Antibody substitutions at an interface with FlgN

The target was the flagellar biosynthesis protein FlgN from Enterobacterales.

Target sequence: MSSAAERVKILLRDLKQDTQHYDSLRVLLLAQRDAMIECNGEKTEEIGRELLDIYQQLHSSAQRRSATLSAFKLATDATGIQSLLPRLPPPVREQADSWWRSLELRASECQQLNERNGMLLNNQVEMLDSLINNRPEDYLYQR

Starting antibody Fv, numbered sequentially along each chain: VH: QITLKESGPTLVKPTQTLTLTCTFSGFSLSESFMLYSWIRQPPGKALEWLALISSHGLKINNPSLKSRLTVTKDTSKNQVVLTMTNMDPVDTATYYCARGGIVSNDVYWGQGTLVTVSS VL: DIQMTQSPSSLSTSVGDRVTITCRASQGILFFLAWYQQKPGKAPKLLIYEADDLQSGVASRFSGSGSGTDFTFTISSLQPEDVATYFCQQDFSYPWTFGQGTKLEIK

Computed backbone of the complex, before any changes:
Amino acid sequence: MSSAAERVKILLRDLKQDTQHYDSLRVLLLAQRDAMIECNGEKTEEIGRELLDIYQQLHSSAQRRSATLSAFKLATDATGIQSLLPRLPPPVREQADSWWRSLELRASECQQLNERNGMLLNNQVEMLDSLINNRPEDYLYQR
Amino acid sequence: QITLKESGPTLVKPTQTLTLTCTFSGFSLSESFMLYSWIRQPPGKALEWLALISSHGLKINNPSLKSRLTVTKDTSKNQVVLTMTNMDPVDTATYYCARGGIVSNDVYWGQGTLVTVSS
Amino acid sequence: DIQMTQSPSSLSTSVGDRVTITCRASQGILFFLAWYQQKPGKAPKLLIYEADDLQSGVASRFSGSGSGTDFTFTISSLQPEDVATYFCQQDFSYPWTFGQGTKLEIK
């Protein structure tokens, strides 16, 4: 069983690493949009695999954070983080708070990019459905 | 057996652009969650971190070098490339490439290449 | 930028002696500090990461401690093969920065 100090060290490492993960996610989401606009299926598929890799790391980090919050008998959401931070020594607390706020901003930006890309994909699917339902031309277009 | 090798000119004239290539063996640049850095060491001085590119395309430059640095990677050639503009004699150093994972203990360095900037 | 200041700049001591090198950061870096060994003409070799974690394959006579701004690197019993320059590096924030190094010699 990990000590309280070791759990805090894992949390701090994860917060720092997640900052880089979200920065990479932003790069990939911008590239995904470009690949969709160019209709480059091979590139779109490659980026999709890289996105899944990052999402798995963010998920694992969130699970470790939840376990830490539970070990301190705190809620496993943002409320729990806000309850944990005041218990940390001041220099650690200030840095953890700064990283958490930065992560919230980064996550919000990535969510907006992802939603924009999702809308682009939906428009492409709707366009393909229209072409298929207009029969003679449907056999000429296949993707 | 992971190895890194720097290649490029060993002598550059002031104001010219330096291009250095790092070639990787024993792993692929398509592997996730790696950071590829360029670091230099002037003779008898401390190491200076220059720039990195991540396996997912994130690029970070040392701000002290202002937009002089460009880092790119070519996954098909297993290469990472540093371009540094407007070279000056103070840029004379041994240049290293390095690979580090997001976990800070997965670190490999090249042998380094001495670049001399002189008329 | 975070400045890393090492002490001493050079050190000459005997085989079997305990060696202590310090590194001070200009601001708090928590535990995000590494110690490297560099022999002449060679690339740096990582010895200690995250202030006090020993890298795989590195002898147990090497150790690190500290957090915040003050860090210590120790060789418990100096061996002849330990003649090298040692330096710290922070990876807390960009740009990553290095100490100026400590040249270690045997009397």
């Amino acid at each position: 069983m990990s000590s309280a100090a070791e759990r805090v060290k894992i949390l701090l490492r994860d917060l720092k690493q997640d900052t880089q993960h979200y920065d990479s996610l932003r790069v990939l989401l911008l590239a995904q949009r470009d690949a969709m606009i160019e209709c480059n299926g091979e590139k779109t598929e490659e980026i999709g695999r890289e996105l899944l890799d990052i999402y798995q790391q963010l998920h694992s980090s969130a699970q470790r954070r939840s376990a830490t919050l539970s070990a301190f008998k705190l809620a496993t959401d943002a409320t729990g983080i806000q309850s944990l931070l005041p218990r940390l020594p001041p220099p650690v607390r200030e840095q953890a708070d700064s990283w958490w706020r930065s992560l919230e901003l980064r996550a919000s930006e990535c969510q907006q990019l992802n939603e924009r890309n999702g809308m682009l994909l939906n428009n492409q699917v709707e366009m393909l459905d229209s072409l298929i339902n207009n029969r003679p031309e449907d056999y000429l277009y296949q993707r | 057996q992971i190895t890194l090798k720097e290649s490029g000119p060993t002598l550059v004239k002031p104001t010219q652009t330096l291009t250095l290539t790092c070639t990787f063996s024993g792993f692929s640049l398509s592997e996730s969650f790696m950071l590829y850095s360029w670091i230099r060491q002037p003779p008898g001085k401390a190491l200076e971190w220059l720039a990195l590119i991540s396996s997912h395309g994130l690029k970070i430059n040392n701000p002290s070098l202002k937009s002089r640095l460009t880092v790119t990677k070519d996954t098909s050639k297993n290469q990472v490339v540093l371009t540094m503009t407007n070279m000056d004699p103070v840029d004379t150093a041994t240049y290293y490439c390095a690979r580090g994972g997001i976990v800070s203990n997965d670190v490999y360095w090249g042998q380094g290449t001495l670049v001399t900037v002189s008329s | 930028d975070i400045q890393m200041t090492q002490s001493p700049s050079s050190l000459s001591t005997s085989v079997g002696d305990r060696v202590t090198i310090t590194c001070r950061a200009s601001q708090g870096i928590l535990f995000f500090l590494a110690w490297y060994q560099q022999k002449p003409g060679k690339a740096p070799k990582l010895l200690i990461y995250e202030a006090d974690d020993l890298q795989s394959g590195v002898a147990s006579r090497f150790s690190g401690s500290g957090s915040g701004t003050d860090f210590t690197f120790t060789i418990s019993s100096l061996q002849p093969e330990d003649v090298a320059t040692y330096f710290c590096q922070q990876d807390f924030s960009y740009p990553w920065t290095f100490g100026q190094g400590t040249k270690l010699e045997i009397k």

None of these antibodies was made or tested, so every structure and every effect on binding is a prediction.

After L:Leu30Asp, in CDR-L1 of the light chain, the antibody was predicted to bind far more loosely than the starting design. The leucine had rested against Leu12, Val92, Gln95 and Trp99 of the target, a largely hydrophobic patch. With aspartate there, the complex could not be modelled with confidence. A carboxylate is costly to strip of water, and this patch probably offered little in return. The starting design remained the template, the best design so far and the basis for the next variant.

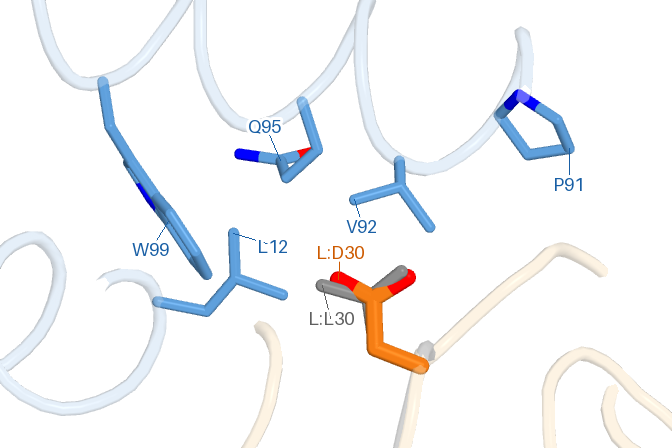
L:Leu30Asp is laid onto the earlier design's pose, with the old side chain in gray, the new one in orange, and target residues Leu12, Pro91, Val92, Gln95 and Trp99 in blue. Each close-up shows one of several predicted models, with close polar atoms joined by dashes; the description keeps to bonds found in a majority of the models.

The next substitution was H:Leu58His, in CDR-H2 of the heavy chain, and its predicted effect was a looser hold on FlgN. The leucine had packed against target Asp23. Histidine kept that contact and reached target Val27 as well, while L:Asp91 gained a salt bridge to target Lys16. However, the hydrogen bonds from H:Ser32 to target Asp53 and from H:His56 to target Glu50 disappeared. Accommodating the flat, polar ring may have shifted how the heavy chain sat, and the template kept its leucine.

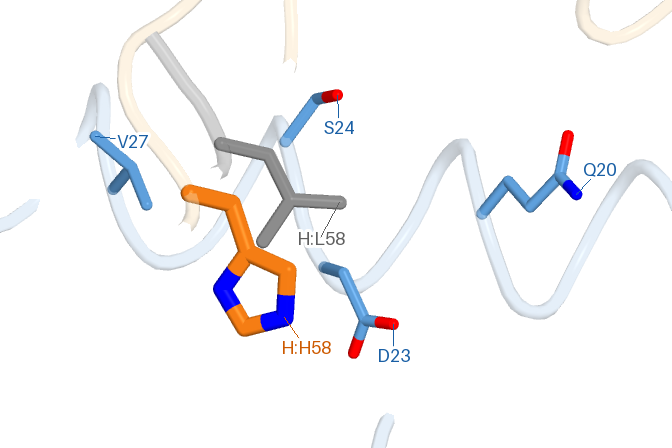
H:Leu58His is shown with target Gln20, Asp23, Ser24 and Val27.

With H:Leu58Lys introduced instead, the computed affinity fell steeply. A lysine beside target Asp23 might have been expected to form a salt bridge, but the variant gave no reliable bound structure in which to look for one. Leucine's nonpolar packing apparently suited this spot better than a long, flexible, charged side chain, and the substitution was discarded.

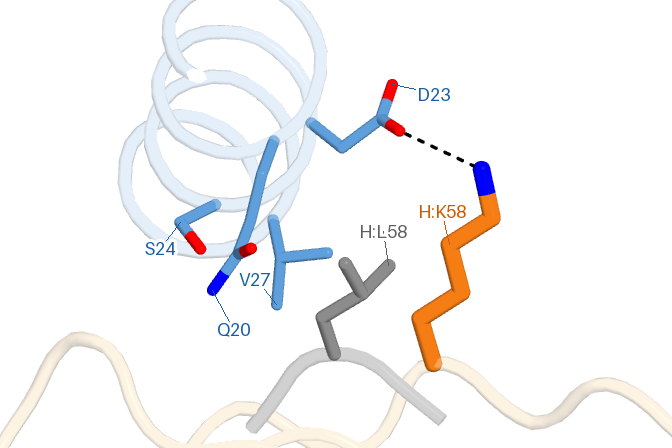
H:Leu58Lys is shown with target Gln20, Asp23, Ser24 and Val27.

The H:Leu58Tyr variant's predicted affinity sank below the template's. Tyrosine preserved the packing against target Asp23 and added a hydrogen bond to it, and L:Glu50 settled against target Arg13. Yet the bonds from H:Ser32 to target Asp53 and from H:His56 to target Glu50 were lost again, along with that from L:Tyr94 to target Gln20. The larger ring seemed to gain its local bond at the expense of the wider interface, so the template stood.

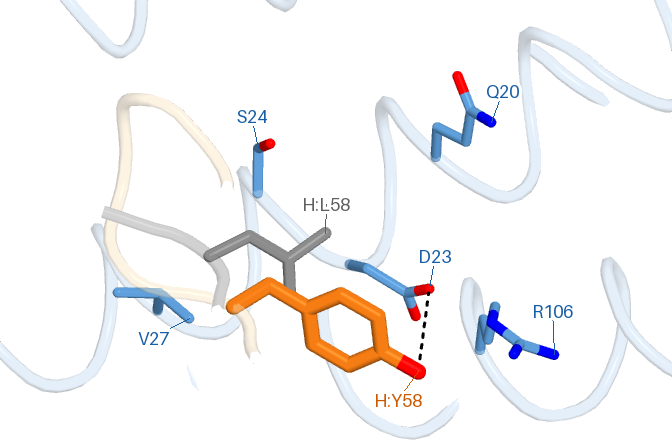
H:Leu58Tyr is shown with target Gln20, Asp23, Ser24, Val27 and Arg106.

The H:His56Trp variant was one to drop, being predicted to bind much worse. This CDR-H2 histidine had fitted against target Leu28, Glu50 and Ile54 while hydrogen bonding to the glutamate. No dependable pose emerged with tryptophan. An indole can also donate a hydrogen bond, but it is larger and holds its NH in a different place, so it probably could not reproduce the imidazole's fit.

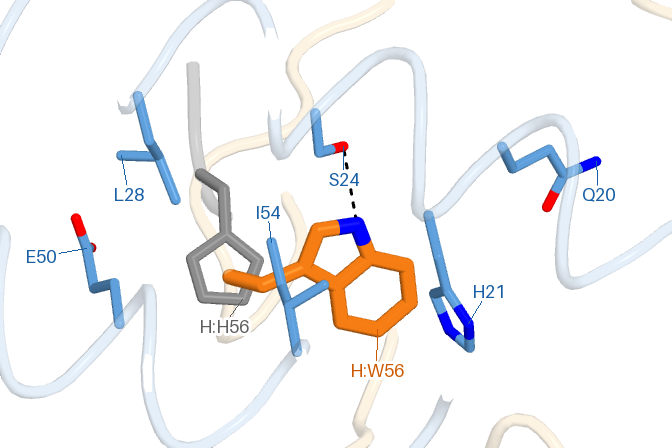
H:His56Trp is shown among target residues including Ser24, Leu28, Glu50 and Ile54.

After H:Ser54Asn, also in CDR-H2, the antibody was expected to bind more tightly. The serine had only grazed target Ser24, whereas asparagine formed a hydrogen bond with it. The longer side chain presumably brought its amide within reach of the hydroxyl, and no contacts were lost elsewhere. This variant became the template.

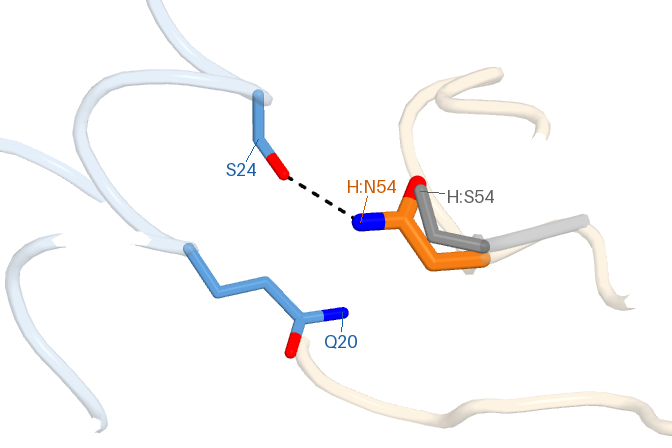
H:Ser54Asn is shown with target Gln20 and Ser24.

On that background came H:His56Arg, and the modelled hold on the target was far looser. In the template, the histidine lay against target Ser24 as well as Leu28, Glu50 and Ile54, still hydrogen bonded to the glutamate. Arginine could in principle have paired with that acid, but the antibody could no longer be placed with confidence. Taken with the tryptophan result, this suggested that the site needed histidine's compact shape more than added bulk or positive charge. The histidine stayed.

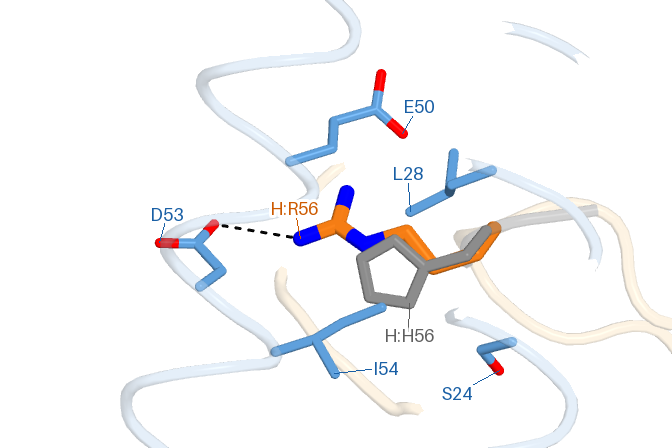
H:His56Arg is shown with target Ser24, Leu28, Glu50, Asp53 and Ile54.

With H:Phe33Gly, H:Asn54Ser and L:Asp53Glu introduced together, predicted affinity fell sharply. In CDR-H1, the phenylalanine had packed against target His21, Asp53, Ile54 and Gln57, and glycine made no lasting contact in its place. Reverting to H:Ser54 gave up the hydrogen bond to target Ser24, and H:His56 also lost its packing against that serine. In CDR-L2, glutamate retained the salt bridge that aspartate had made to target Lys9. The heavy-chain losses looked the likelier cause, although this variant could not separate the three substitutions. None was carried forward.

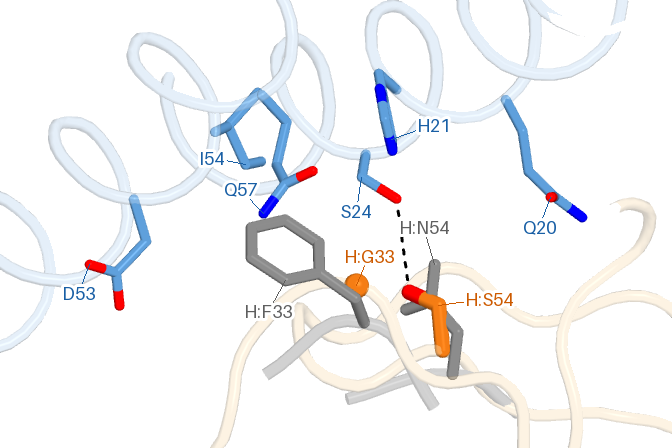
H:Phe33Gly and H:Asn54Ser are shown with target Gln20, His21, Ser24, Asp53, Ile54 and Gln57.

The H:Ser104Thr variant was a keeper, computed to bind better than the template. Neither serine nor threonine at this CDR-H3 position made persistent contact with FlgN, so the contacts did not explain the gain. A beta-branched side chain might have steadied the loop, but that was conjecture. The template now carried H:Asn54 and H:Thr104.

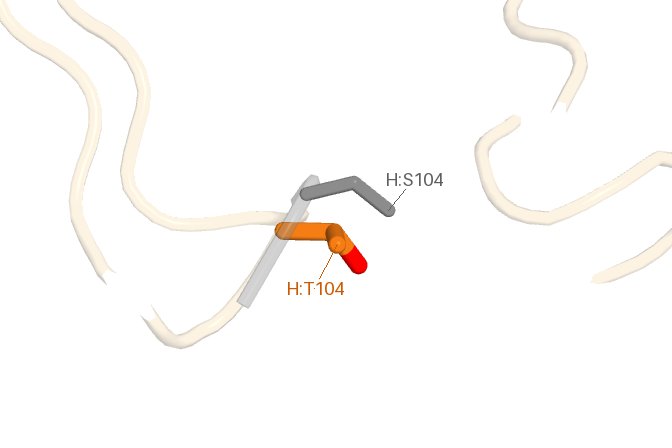
H:Ser104Thr is shown with no target residue near enough to be drawn.

After H:Phe33Gly alone, the antibody was predicted to bind more loosely than this new template. The ring's packing against target His21, Asp53, Ile54 and Gln57 vanished with nothing to replace it. H:Leu58 also came away from target Val27, which it contacted in the template. Removing the phenylalanine was therefore costly by itself, probably through lost buried surface and perhaps a more flexible loop, and the variant was set aside. The penalty was milder than that of the triple substitution, which hinted that the other changes had contributed there, though the templates differed.

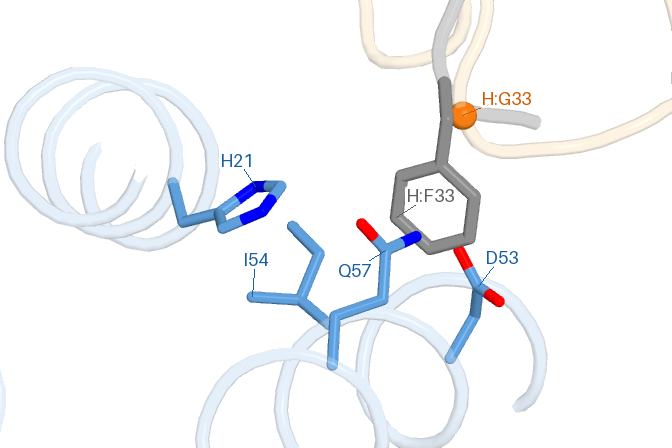
H:Phe33Gly is shown with target His21, Asp53, Ile54 and Gln57.

The substitution H:Leu58Ser followed, with a much looser hold as the predicted result. Leucine had spanned target Asp23 and Val27, but serine reached only the aspartate. New hydrogen bonds ran from H:Asn54 to target Gln20 and from H:His56 to target Ser24, and L:Asp91 formed a salt bridge with target Lys16. Against that, H:Ser32 lost its bond to target Asp53 and H:His56 its bond to target Glu50, just as with histidine and tyrosine at this position. Since smaller, aromatic and charged replacements had all fared worse, a medium-sized aliphatic side chain seemed to seat the heavy-chain loops best. The template was unchanged.

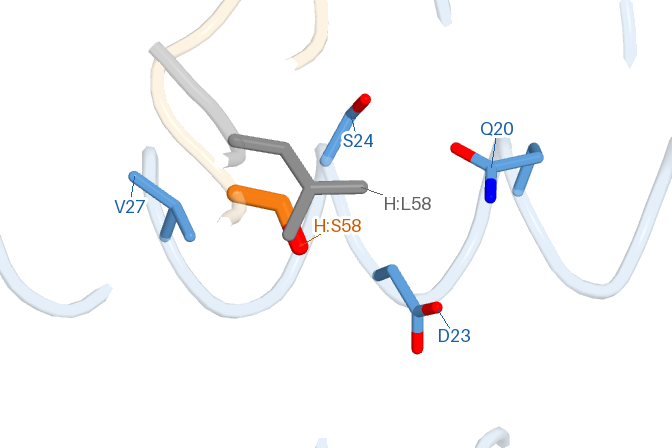
H:Leu58Ser is shown with target Gln20, Asp23, Ser24 and Val27.

With H:Gly57Tyr introduced in CDR-H2, modelled affinity dropped a long way. Glycine had only brushed target Val27, and tyrosine did no more despite its size. In the light chain, L:Glu50 gained a salt bridge to target Lys9 while L:Leu30 lost contact with target Leu12. These changes hardly accounted for so large a penalty. Glycine can adopt backbone angles that strain other residues, and the loop may have needed that freedom between H:His56 and H:Leu58. The glycine was retained.

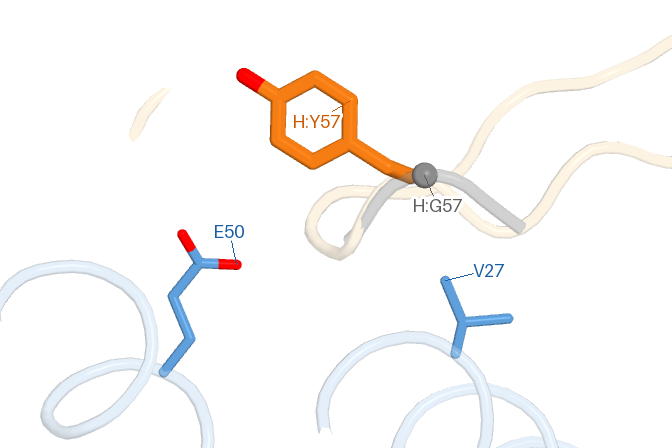
H:Gly57Tyr is shown with target Val27 and Glu50.

The H:Phe33His variant's computed affinity came out below the template's. Histidine made hydrogen bonds to target Asp53 and Gln57, but it packed only against the glutamine, giving up the phenyl ring's packing against target His21, Asp53 and Ile54. Hydrogen bonds at an interface must compete with water, and these probably did not repay the lost nonpolar contact. As with glycine, the result pointed to the value of a broad hydrophobic ring, and phenylalanine remained.

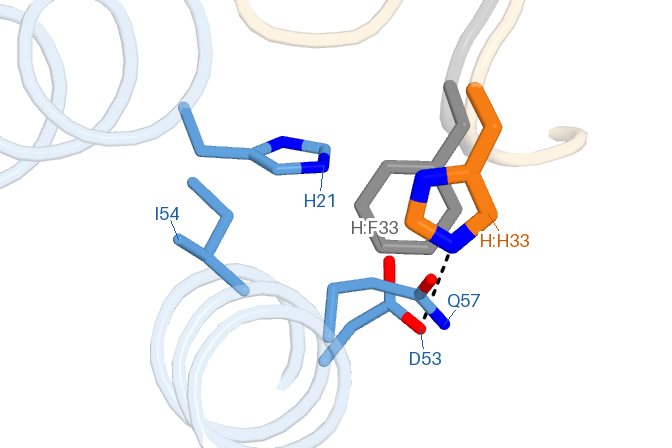
H:Phe33His is shown with target His21, Asp53, Ile54 and Gln57.

The variant combining H:Leu35Gln, H:Val103Thr and L:Phe92Leu was one to keep, with better predicted binding than the template. In CDR-H1, H:Leu35 had scarcely reached target Gln20, whereas glutamine hydrogen bonded to it, a natural pairing of amides. In CDR-H3, H:Val103 had made no consistent contact, and threonine lightly touched the polar target residues Gln17, His21 and Gln57. In CDR-L3, leucine lay against target Gln95 and Trp99 as phenylalanine had, so that contact did not require a ring. Elsewhere, L:Asp91 gained a salt bridge to target Lys16, and L:Leu30 drew away from target Leu12. The new polar interactions plausibly explained the gain, but no substitution was tried alone, and all three were carried forward together.

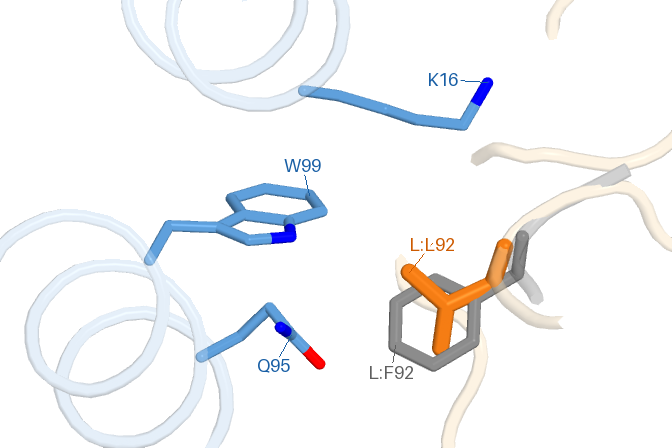
L:Phe92Leu is shown with target Lys16, Gln95 and Trp99.

That variant was the best design overall and was predicted to bind far better than the starting antibody, with a confidently modelled interface. It carried H:Leu35Gln, H:Ser54Asn, H:Val103Thr, H:Ser104Thr and L:Phe92Leu.

Final antibody Fv: VH: QITLKESGPTLVKPTQTLTLTCTFSGFSLSESFMQYSWIRQPPGKALEWLALINSHGLKINNPSLKSRLTVTKDTSKNQVVLTMTNMDPVDTATYYCARGGITTNDVYWGQGTLVTVSS VL: DIQMTQSPSSLSTSVGDRVTITCRASQGILFFLAWYQQKPGKAPKLLIYEADDLQSGVASRFSGSGSGTDFTFTISSLQPEDVATYFCQQDLSYPWTFGQGTKLEIK

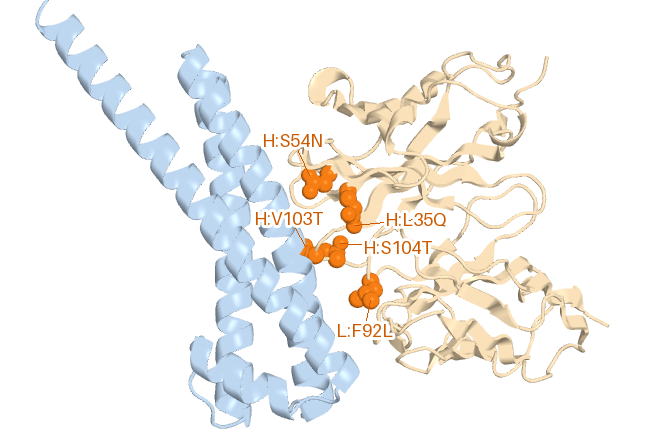
The whole final complex is shown with FlgN in pale blue, the antibody in pale orange, and the side chains that differ from the start as orange spheres.

On this helical surface of FlgN, the predictions favored keeping the side chains that already packed well. These were a hydrophobic ring at H:Phe33 against target His21, Asp53, Ile54 and Gln57, a compact hydrogen-bonding ring at H:His56 beside target Glu50, and aliphatic side chains at H:Leu58, by target Asp23 and Val27, and at L:Leu30, by target Val92 and Gln95. L:Phe31, L:Phe32 and L:Leu92 covered the area around target Leu12 and Trp99. The acidic L:Glu50, L:Asp52, L:Asp53 and L:Asp91 met target Lys9, Arg13 and Lys16, although none of these aromatic or acidic light-chain positions was varied on its own.

Around that core, the predictions favored modest substitutions: an amide at H:Asn54 to reach target Ser24, threonine at H:Thr104, and, as part of a combination, an amide at H:Gln35 facing target Gln20. They disfavored putting a charge in place of L:Leu30 or H:Leu58, enlarging H:His56 or H:Gly57, and shrinking H:Phe33 or H:Leu58. New hydrogen bonds accompanied better predicted binding only where the heavy chain's existing packing and hydrogen bonds survived.